# Designing a nanobody against the curli assembly protein CsgC

The target is curli assembly protein CsgC from Burkholderiaceae, possibly just one domain of it.

Target sequence: MLIADSNPAVWFDANSNQSQVVVVPYVEWAREARLEYQLNVVNSGRTGTSNVSQGGTLSVSPGRPQAVSTVRVTPQVGGSCEVDLTLREGDKEIGRYSYDCTAKK

Starting nanobody, numbered sequentially along the chain: EVQLVESGGGLVQAGGSLRLFCAASGFTVSSYPMAWLRQAPGKRREWVALISRSGNLSYADSVKDRFTISRDNAKNTVSLQMNSLKPEDTAIYFCARLGRSEGRLWGQGTQVTVSS

Modelled complex:
């Protein structure tokens, strides 16, 4: 018997290669649900600002972490970089989550 | 065999601090997302803090800035530092391993009781 959680588990797996960062948000919930997501990536610096948005739906089920999307970004040195995830179920906002992809000095 | 064992729970006055430990055997904690959950009497279980494979931290709004999850790869443990404790933090706290389709791995839990 699976125990339903009051909120989903949300985490970001990120890997860096030279100057590129690959970020994958994951969602897992101890109940069946169909969620709407909005993913926003803001990469700012001396060469300008890149702002990429995408949305979609995500089906979650107990014990099965679901990848939301794969984000590939090249953060600017001295700039800022953020990956934002918003989850909704119908009209209810489930939560907001973010990952700091800012380049390390 | 794969196992998680929580410890460090107890009775503490409101405003106090407590540190929980989760010892893992049979797998390496840095190879999986690891988390702390809690379940208060009569309530559903809720996620409180998560640390990803790469070390990224995530917190529930109710514990943000008060709790800190950390990982000690040399000891193969995950810890939860709890500061500024409130009576509503009273719960059984569980350590969990995520990231695989074979379901979650849970410990037996450790009781935290915060008195006013």
């Amino acid at each position: 018997m699976l125990i339903a959680d009051s909120n989903p588990a949300v985490w970001f797996d990120a890997n860096s290669n030279q100057s590129q960062v690959v970020v994958v948000p994951y969602v897992e919930w101890a109940r069946e649900a169909r969620l709407e997501y909005q993913l926003n990536v803001v990469n700012s610096g001396r060469t300008g600002t890149s702002n990429v948005s995408q949305g979609g739906t995500l089906s979650v089920s107990p014990g099965r972490p679901q990848a939301v999307s794969t984000v590939r970004v090249t953060p600017q040195v001295g700039g800022s970089c953020e990956v934002d995830l918003t989850l909704r179920e119908g009209d209810k906002e489930i939560g907001r989550y973010s990952y700091d992809c800012t380049a390390k000095k | 065999e794969v196992q998680l064992v929580e410890s460090g729970g107890g009775l503490v006055q409101a405003g106090g601090s407590l540190r929980l430990f989760c010892a893992a055997s049979g797998f390496t904690v840095s190879s999986y997302p690891m988390a702390w959950l809690r379940q208060a009497p009569g309530k559903r279980r809720e996620w409180v803090a998560l640390i990803s494979r790469s070390g990224n931290l995530s917190y529930a709004d109710s514990v943000k800035d008060r709790f800190t999850i950390s990982r000690d790869n040399a000891k193969n443990t995950v810890s939860l530092q709890m500061n500024s404790l409130k009576p509503e933090d009273t719960a059984i706290y569980f350590c969990a391993r995520l990231g695989r389709s074979e379901g979650r791995l849970w410990g037996q839990g450790t009781q935290v009781t915060v008195s006013s």

Every structure and binding effect described here was predicted by computation, not measured.

## Trial 1: R100->K

R100 sat in the nanobody's CDR3, and with the starting design lacking a reliable pose, it had no partner that could be named. Lysine left predicted affinity essentially unchanged. K100 only brushed the target's loop residues G63 and P65, so trading one long, positive side chain for another probably mattered little. The starting design was kept.

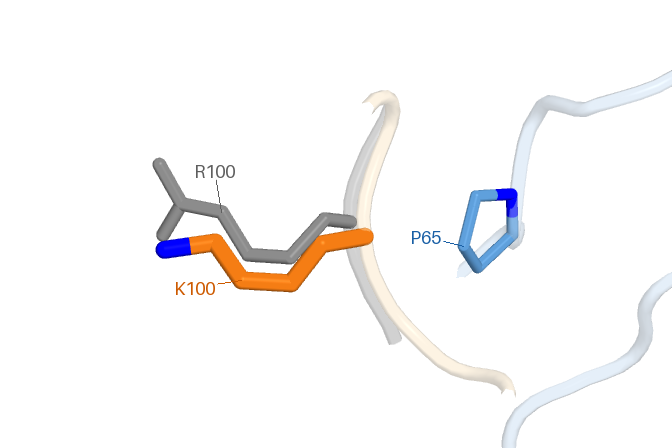
R100->K near target P65, with the old side chain in gray, the new one in orange and target residues in blue. Dashes in these pictures mark polar contacts in a single prediction; the description keeps to bonds found in a majority of the models.

## Trial 2: L50->N

This substitution put a polar amide in place of a CDR2 leucine whose contacts were still undefined. The variant was predicted to bind worse than the starting design. Its pose was uncertain too, so no contact explained the decline.

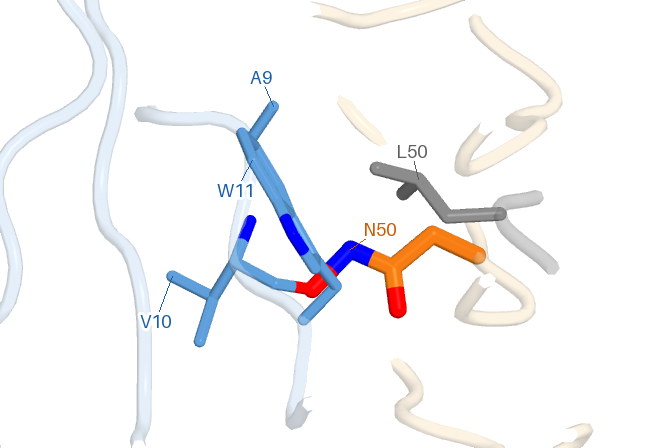
L50->N with target A9, V10 and W11.

## Trial 3: P33->F

In CDR1, the compact P33, also without an identifiable partner, became a large aromatic residue. This came out behind in the prediction. No dependable binding mode emerged, which left the cause open, and proline stayed.

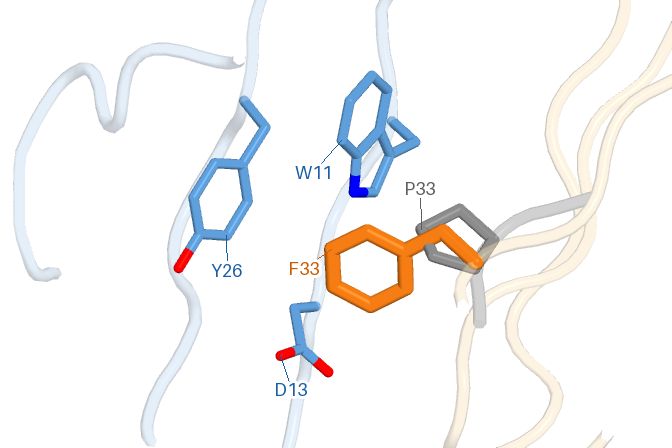
P33->F with target W11, D13 and Y26.

## Trial 4: S54->K

S54 was a small CDR2 residue that could not yet be placed against the target. With lysine there, predicted affinity decreased. The substitution added length and positive charge, but the complex remained too uncertain to blame either.

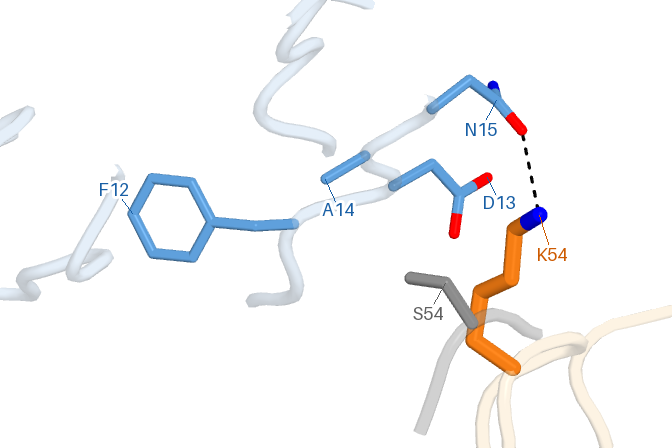
S54->K with target F12, D13, A14 and N15.

## Trial 5: S58->T

Another CDR2 serine with no established contacts, S58, was given an extra methyl group by changing it to threonine. The result was a better predicted binder and became the best design so far.

There was now a credible pose. T58 hydrogen-bonded to the backbone of target V10 and packed against V10 and Y97, both in strands. Threonine keeps serine's hydroxyl while adding nonpolar surface and a preference for extended backbone, a combination that plausibly suited this site.

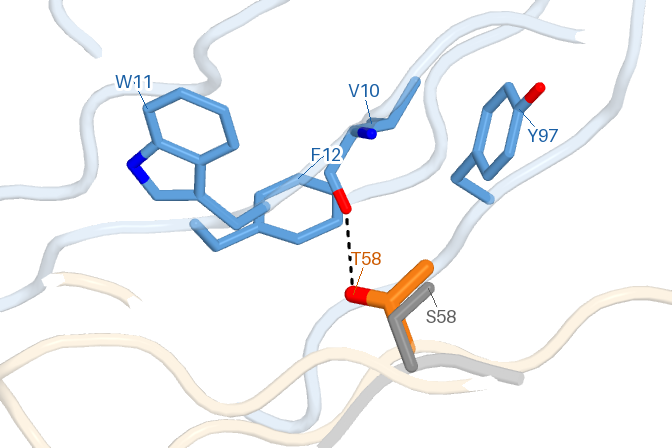
S58->T with target V10, W11, F12 and Y97.

## Trial 6: N56->Y

With T58 in place, tyrosine was tried at N56 in CDR2. The asparagine had hydrogen-bonded to the backbone of target F12 and rested against Y99. The variant came out behind the best design so far in the prediction.

Y56 packed against target F12, S98 and Y99, and its hydrogen bond went to the backbone of S98 instead. The nanobody's L50 also shifted from target A9 to W11. The large ring may have nudged CDR2 into a less favorable fit, and it was not kept.

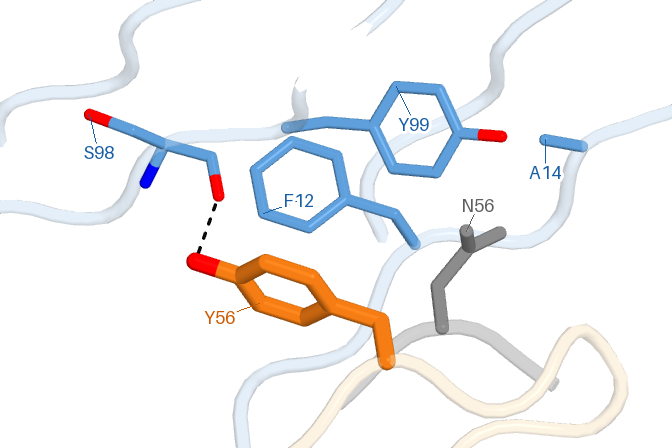
N56->Y with target F12, A14, S98 and Y99.

## Trial 7: L98->F

L98 in CDR3 lay against target W11 and was exchanged for phenylalanine. Predicted affinity decreased sharply, and the model could no longer place the nanobody with confidence. That left no contacts to explain the loss, but it showed that an aromatic ring next to a tryptophan is no guarantee of a gain.

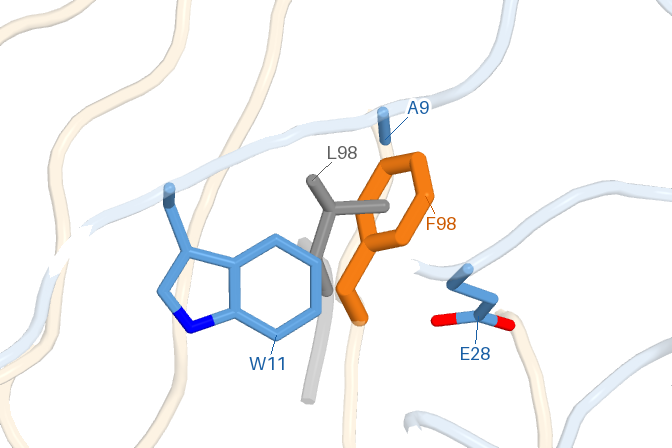
L98->F with target A9, W11 and E28.

## Trial 8: P33->F

Phenylalanine was tested at position 33 again, this time in the T58 design, where the proline packed against target W11. The variant was predicted to bind much worse, and its pose became unreliable. A likely reading is that the small, rigid proline fitted closely against the indole, leaving too little room for a bulky ring.

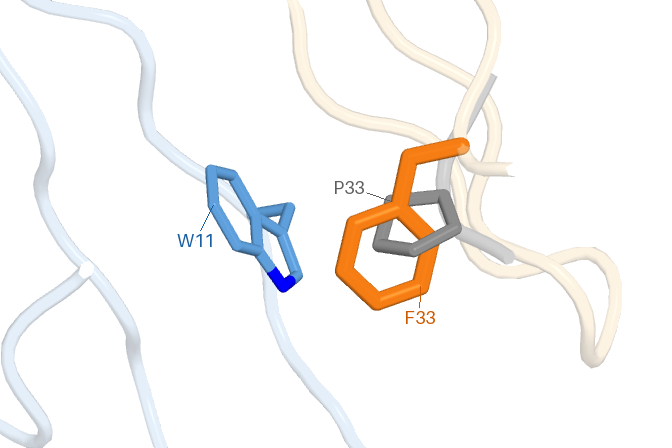
P33->F with target W11.

## Trial 9: L50->E

In the best design so far, L50 touched target A9. Changing it to glutamate gave a far poorer predicted binder with no well-defined pose. Burying a carboxylate against a nonpolar patch costs it its surrounding water, which may account for the loss.

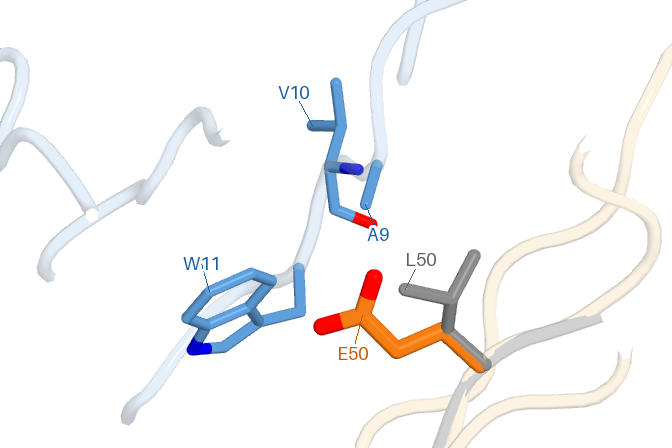
L50->E laid onto the earlier design's pose, with target A9, V10 and W11.

## Trial 10: P33->G

Here glycine replaced the proline that rested on target W11, removing the side chain altogether. Predicted affinity decreased. G33 held no consistent contact with the target, and glycine probably loosened CDR1 as well. Both a larger and a smaller residue had now fallen short of proline.

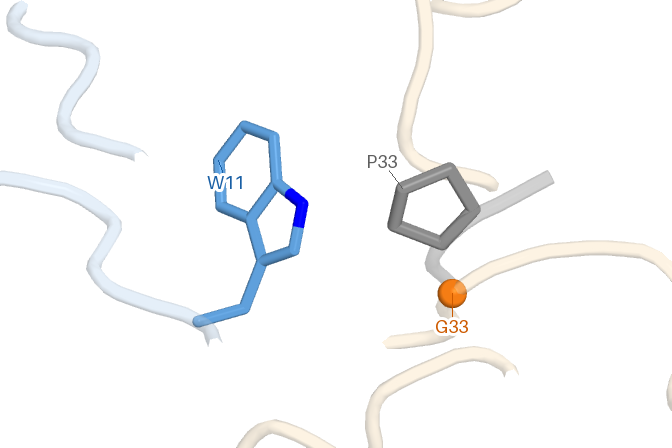
P33->G with target W11.

## Trial 11: N56->I

Isoleucine was substituted for N56, the residue that bonded to the backbone of target F12 and touched Y99. This design came out far ahead in the prediction and took over as the best so far.

I56 gave up the hydrogen bond and packed against target F12, A14 and Y99, while the nanobody's T58 also gained contact with F12. These nonpolar and aromatic neighbors apparently suited a compact, branched hydrocarbon better than an amide or the larger tyrosine. The gain came even though framework D61 now lay close to target E93, another negative charge.

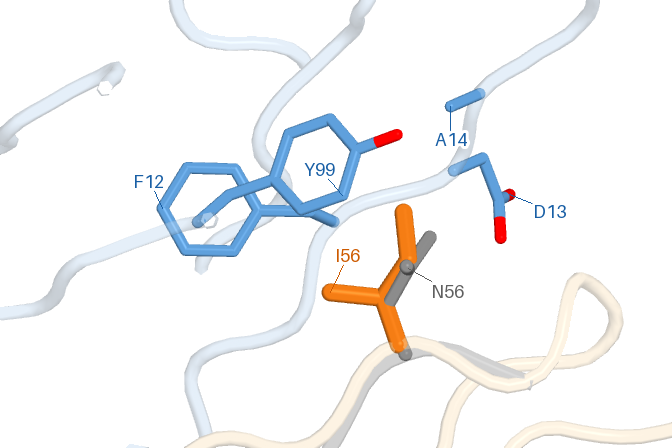
N56->I with target F12, D13, A14 and Y99.

## Trial 12: L98->Y

On the design carrying I56 and T58, tyrosine replaced L98, which still lay against target W11. Predicted affinity increased, and Y98 was carried forward.

The new side chain reached target A9 and E28 as well as W11. Framework W47 picked up target Y97 while losing its hydrogen bond to D5 and its packing on D5 and N7. Broader coverage around W11 may have helped, with the hydroxyl suiting the polar surroundings of E28. However, no hydrogen bond from Y98 was identified, and phenylalanine had been tested before I56 was present, so the hydroxyl's role was not isolated.

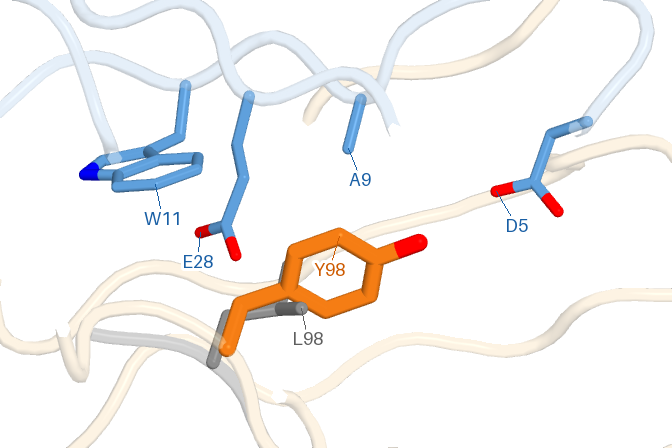
L98->Y with target D5, A9, W11 and E28.

## Trial 13: L50->I

L50, which by now packed against target W11, was swapped for its isomer isoleucine. The variant was predicted to bind far worse.

I50 touched both A9 and W11, and the interface shifted around it. The nanobody's R53 and I56 gained contacts with target D13, W47 moved from target Y97 to N7, and T58 lost F12. D61 also drew away from target E93. Isoleucine's shape may have displaced useful packing on the target's aromatic residues, though the contacts did not clearly explain so large a drop.

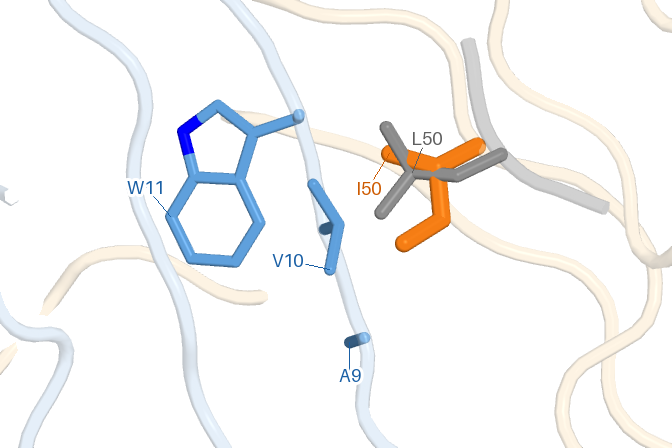
L50->I with target A9, V10 and W11.

## Trial 14: R100->L

R100 made only glancing contact with target E28, G63 and P65 when it was changed to leucine. That made a poorer predicted binder. L100 just grazed P65, while framework W47 gained target N7 and D61 moved away from target E93. Since lysine had been tolerated in the starting design, a positive charge near the acidic E28 may be useful even without a salt bridge.

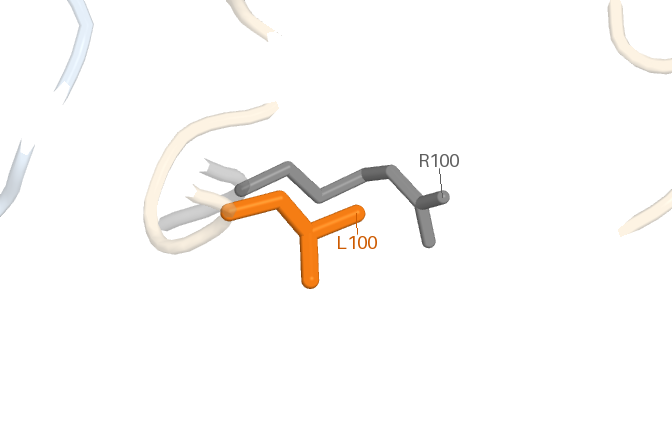
R100->L, with no target residue close enough to be drawn.

## Trial 15: P33->N

Asparagine was placed at position 33, where proline packed against target W11. The design fell well behind in the prediction.

N33 still touched W11, but two hydrogen bonds disappeared elsewhere: one from the nanobody's S54 to the backbone of target A14, and one from the backbone of its G99 to target E28. Proline may therefore help hold the neighboring loops in position, which would also fit the losses with glycine and phenylalanine.

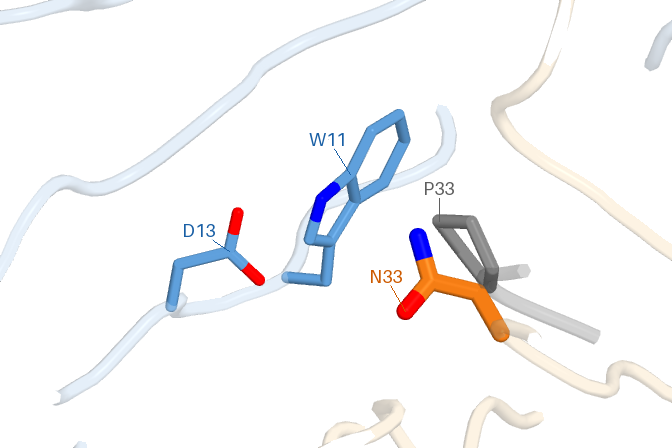
P33->N with target W11 and D13.

## Trial 16: Y98->H

Y98, lying against target A9, W11 and E28, was replaced with the smaller, more polar histidine. Predicted affinity decreased steeply. H98 touched the same residues, and framework R44 even gained a hydrogen bond to the backbone of target A4, so the contacts did not explain the result. Taken with phenylalanine, it suggested that the site needs something more specific than aromatic character.

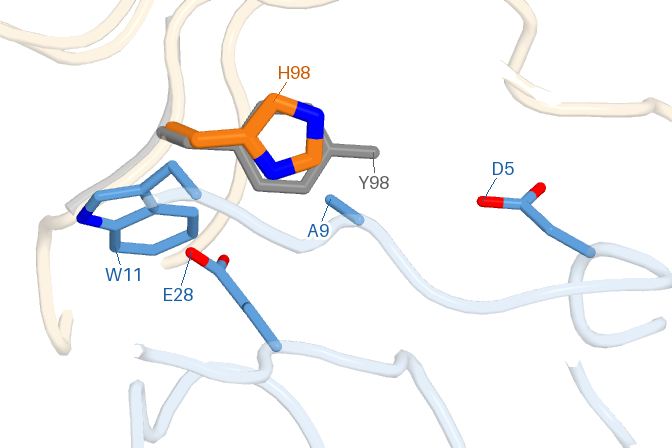
Y98->H with target D5, A9, W11 and E28.

## Trial 17: S52->R

S52 in CDR2 packed against target W11 and hydrogen-bonded to the backbone of F12. With arginine in its place, the nanobody was a much poorer predicted binder and had no trustworthy pose. Serine can reach a backbone group from very close range, and the long, charged arginine probably could not fit the same space.

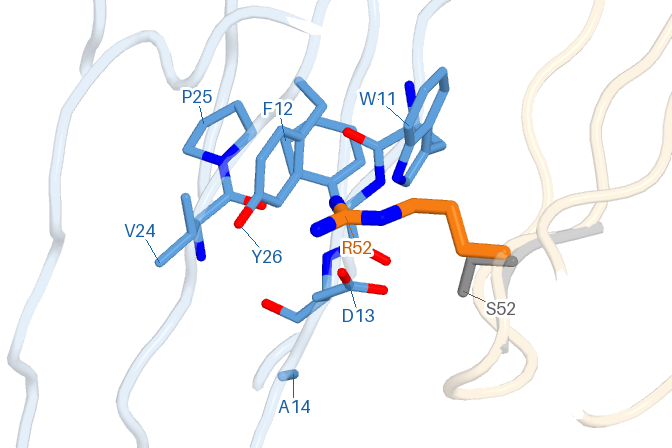
S52->R laid onto the earlier design's pose, with target residues including W11, F12, D13 and Y26.

## Trial 18: L50->T

Threonine, smaller and partly polar, replaced the L50 that rested on target W11. Predicted affinity stayed about level, and leucine was retained. T50 kept the W11 contact. Because threonine branches at the same carbon as isoleucine, branching alone could not explain the loss with I50, and the position evidently did not require a fully hydrophobic residue.

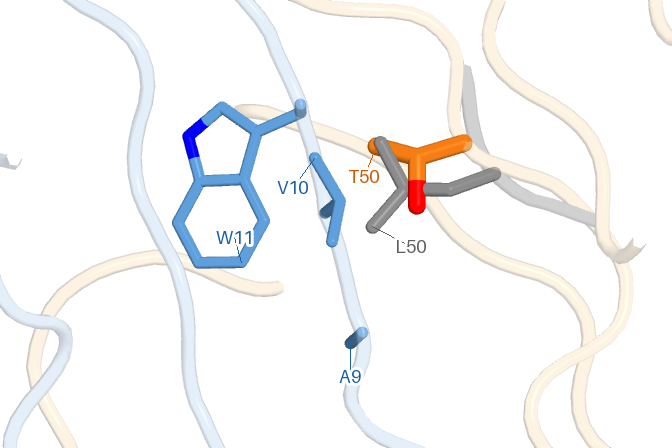
L50->T with target A9, V10 and W11.

## The best design and what the target wants

The best design overall came from trial 12 and carried N56->I, S58->T and L98->Y. It was predicted to bind far better than the starting nanobody, with a confidently modelled interface.

Final sequence: EVQLVESGGGLVQAGGSLRLFCAASGFTVSSYPMAWLRQAPGKRREWVALISRSGILTYADSVKDRFTISRDNAKNTVSLQMNSLKPEDTAIYFCARYGRSEGRLWGQGTQVTVSS

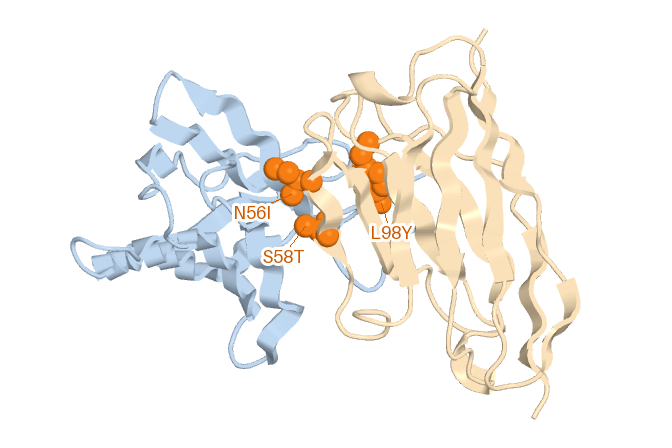
The whole final complex, with the target in pale blue, the nanobody in pale orange and the side chains that differ from the start as orange spheres.

The predictions favor a binder that follows the target's strand from A9 to A14, bonding to its backbone and covering its nonpolar side chains. The nanobody's T58, S52 and S54 hydrogen-bonded to the backbone at V10, F12 and A14, respectively, and small hydroxyl-bearing residues suited these positions. Position 56 did best with a compact hydrophobe against target F12, A14 and Y99.

Target W11 was the center of the packing, surrounded by the nanobody's P33, L50, S52 and Y98. Here the predictions favor proline at 33, leucine or threonine at 50, and tyrosine at 98.

Around that core, the nanobody's R53 and R104 formed salt bridges with target D13 and D5, and its G99 backbone bonded to E28. Framework R44, R45 and W47 met the target's loop from S6 to P8, with W47 also reaching A9 and Y97. These residues were never varied, so their importance is inferred from the model alone, as is any cost of D61 lying near target E93.

The predictions argue against long, charged residues at 52 and, less firmly, 54, and against tyrosine at 56. They also disfavor glutamate, asparagine or isoleucine at 50, phenylalanine or histidine at 98, leucine for the positive residue at 100, and every replacement tried for P33.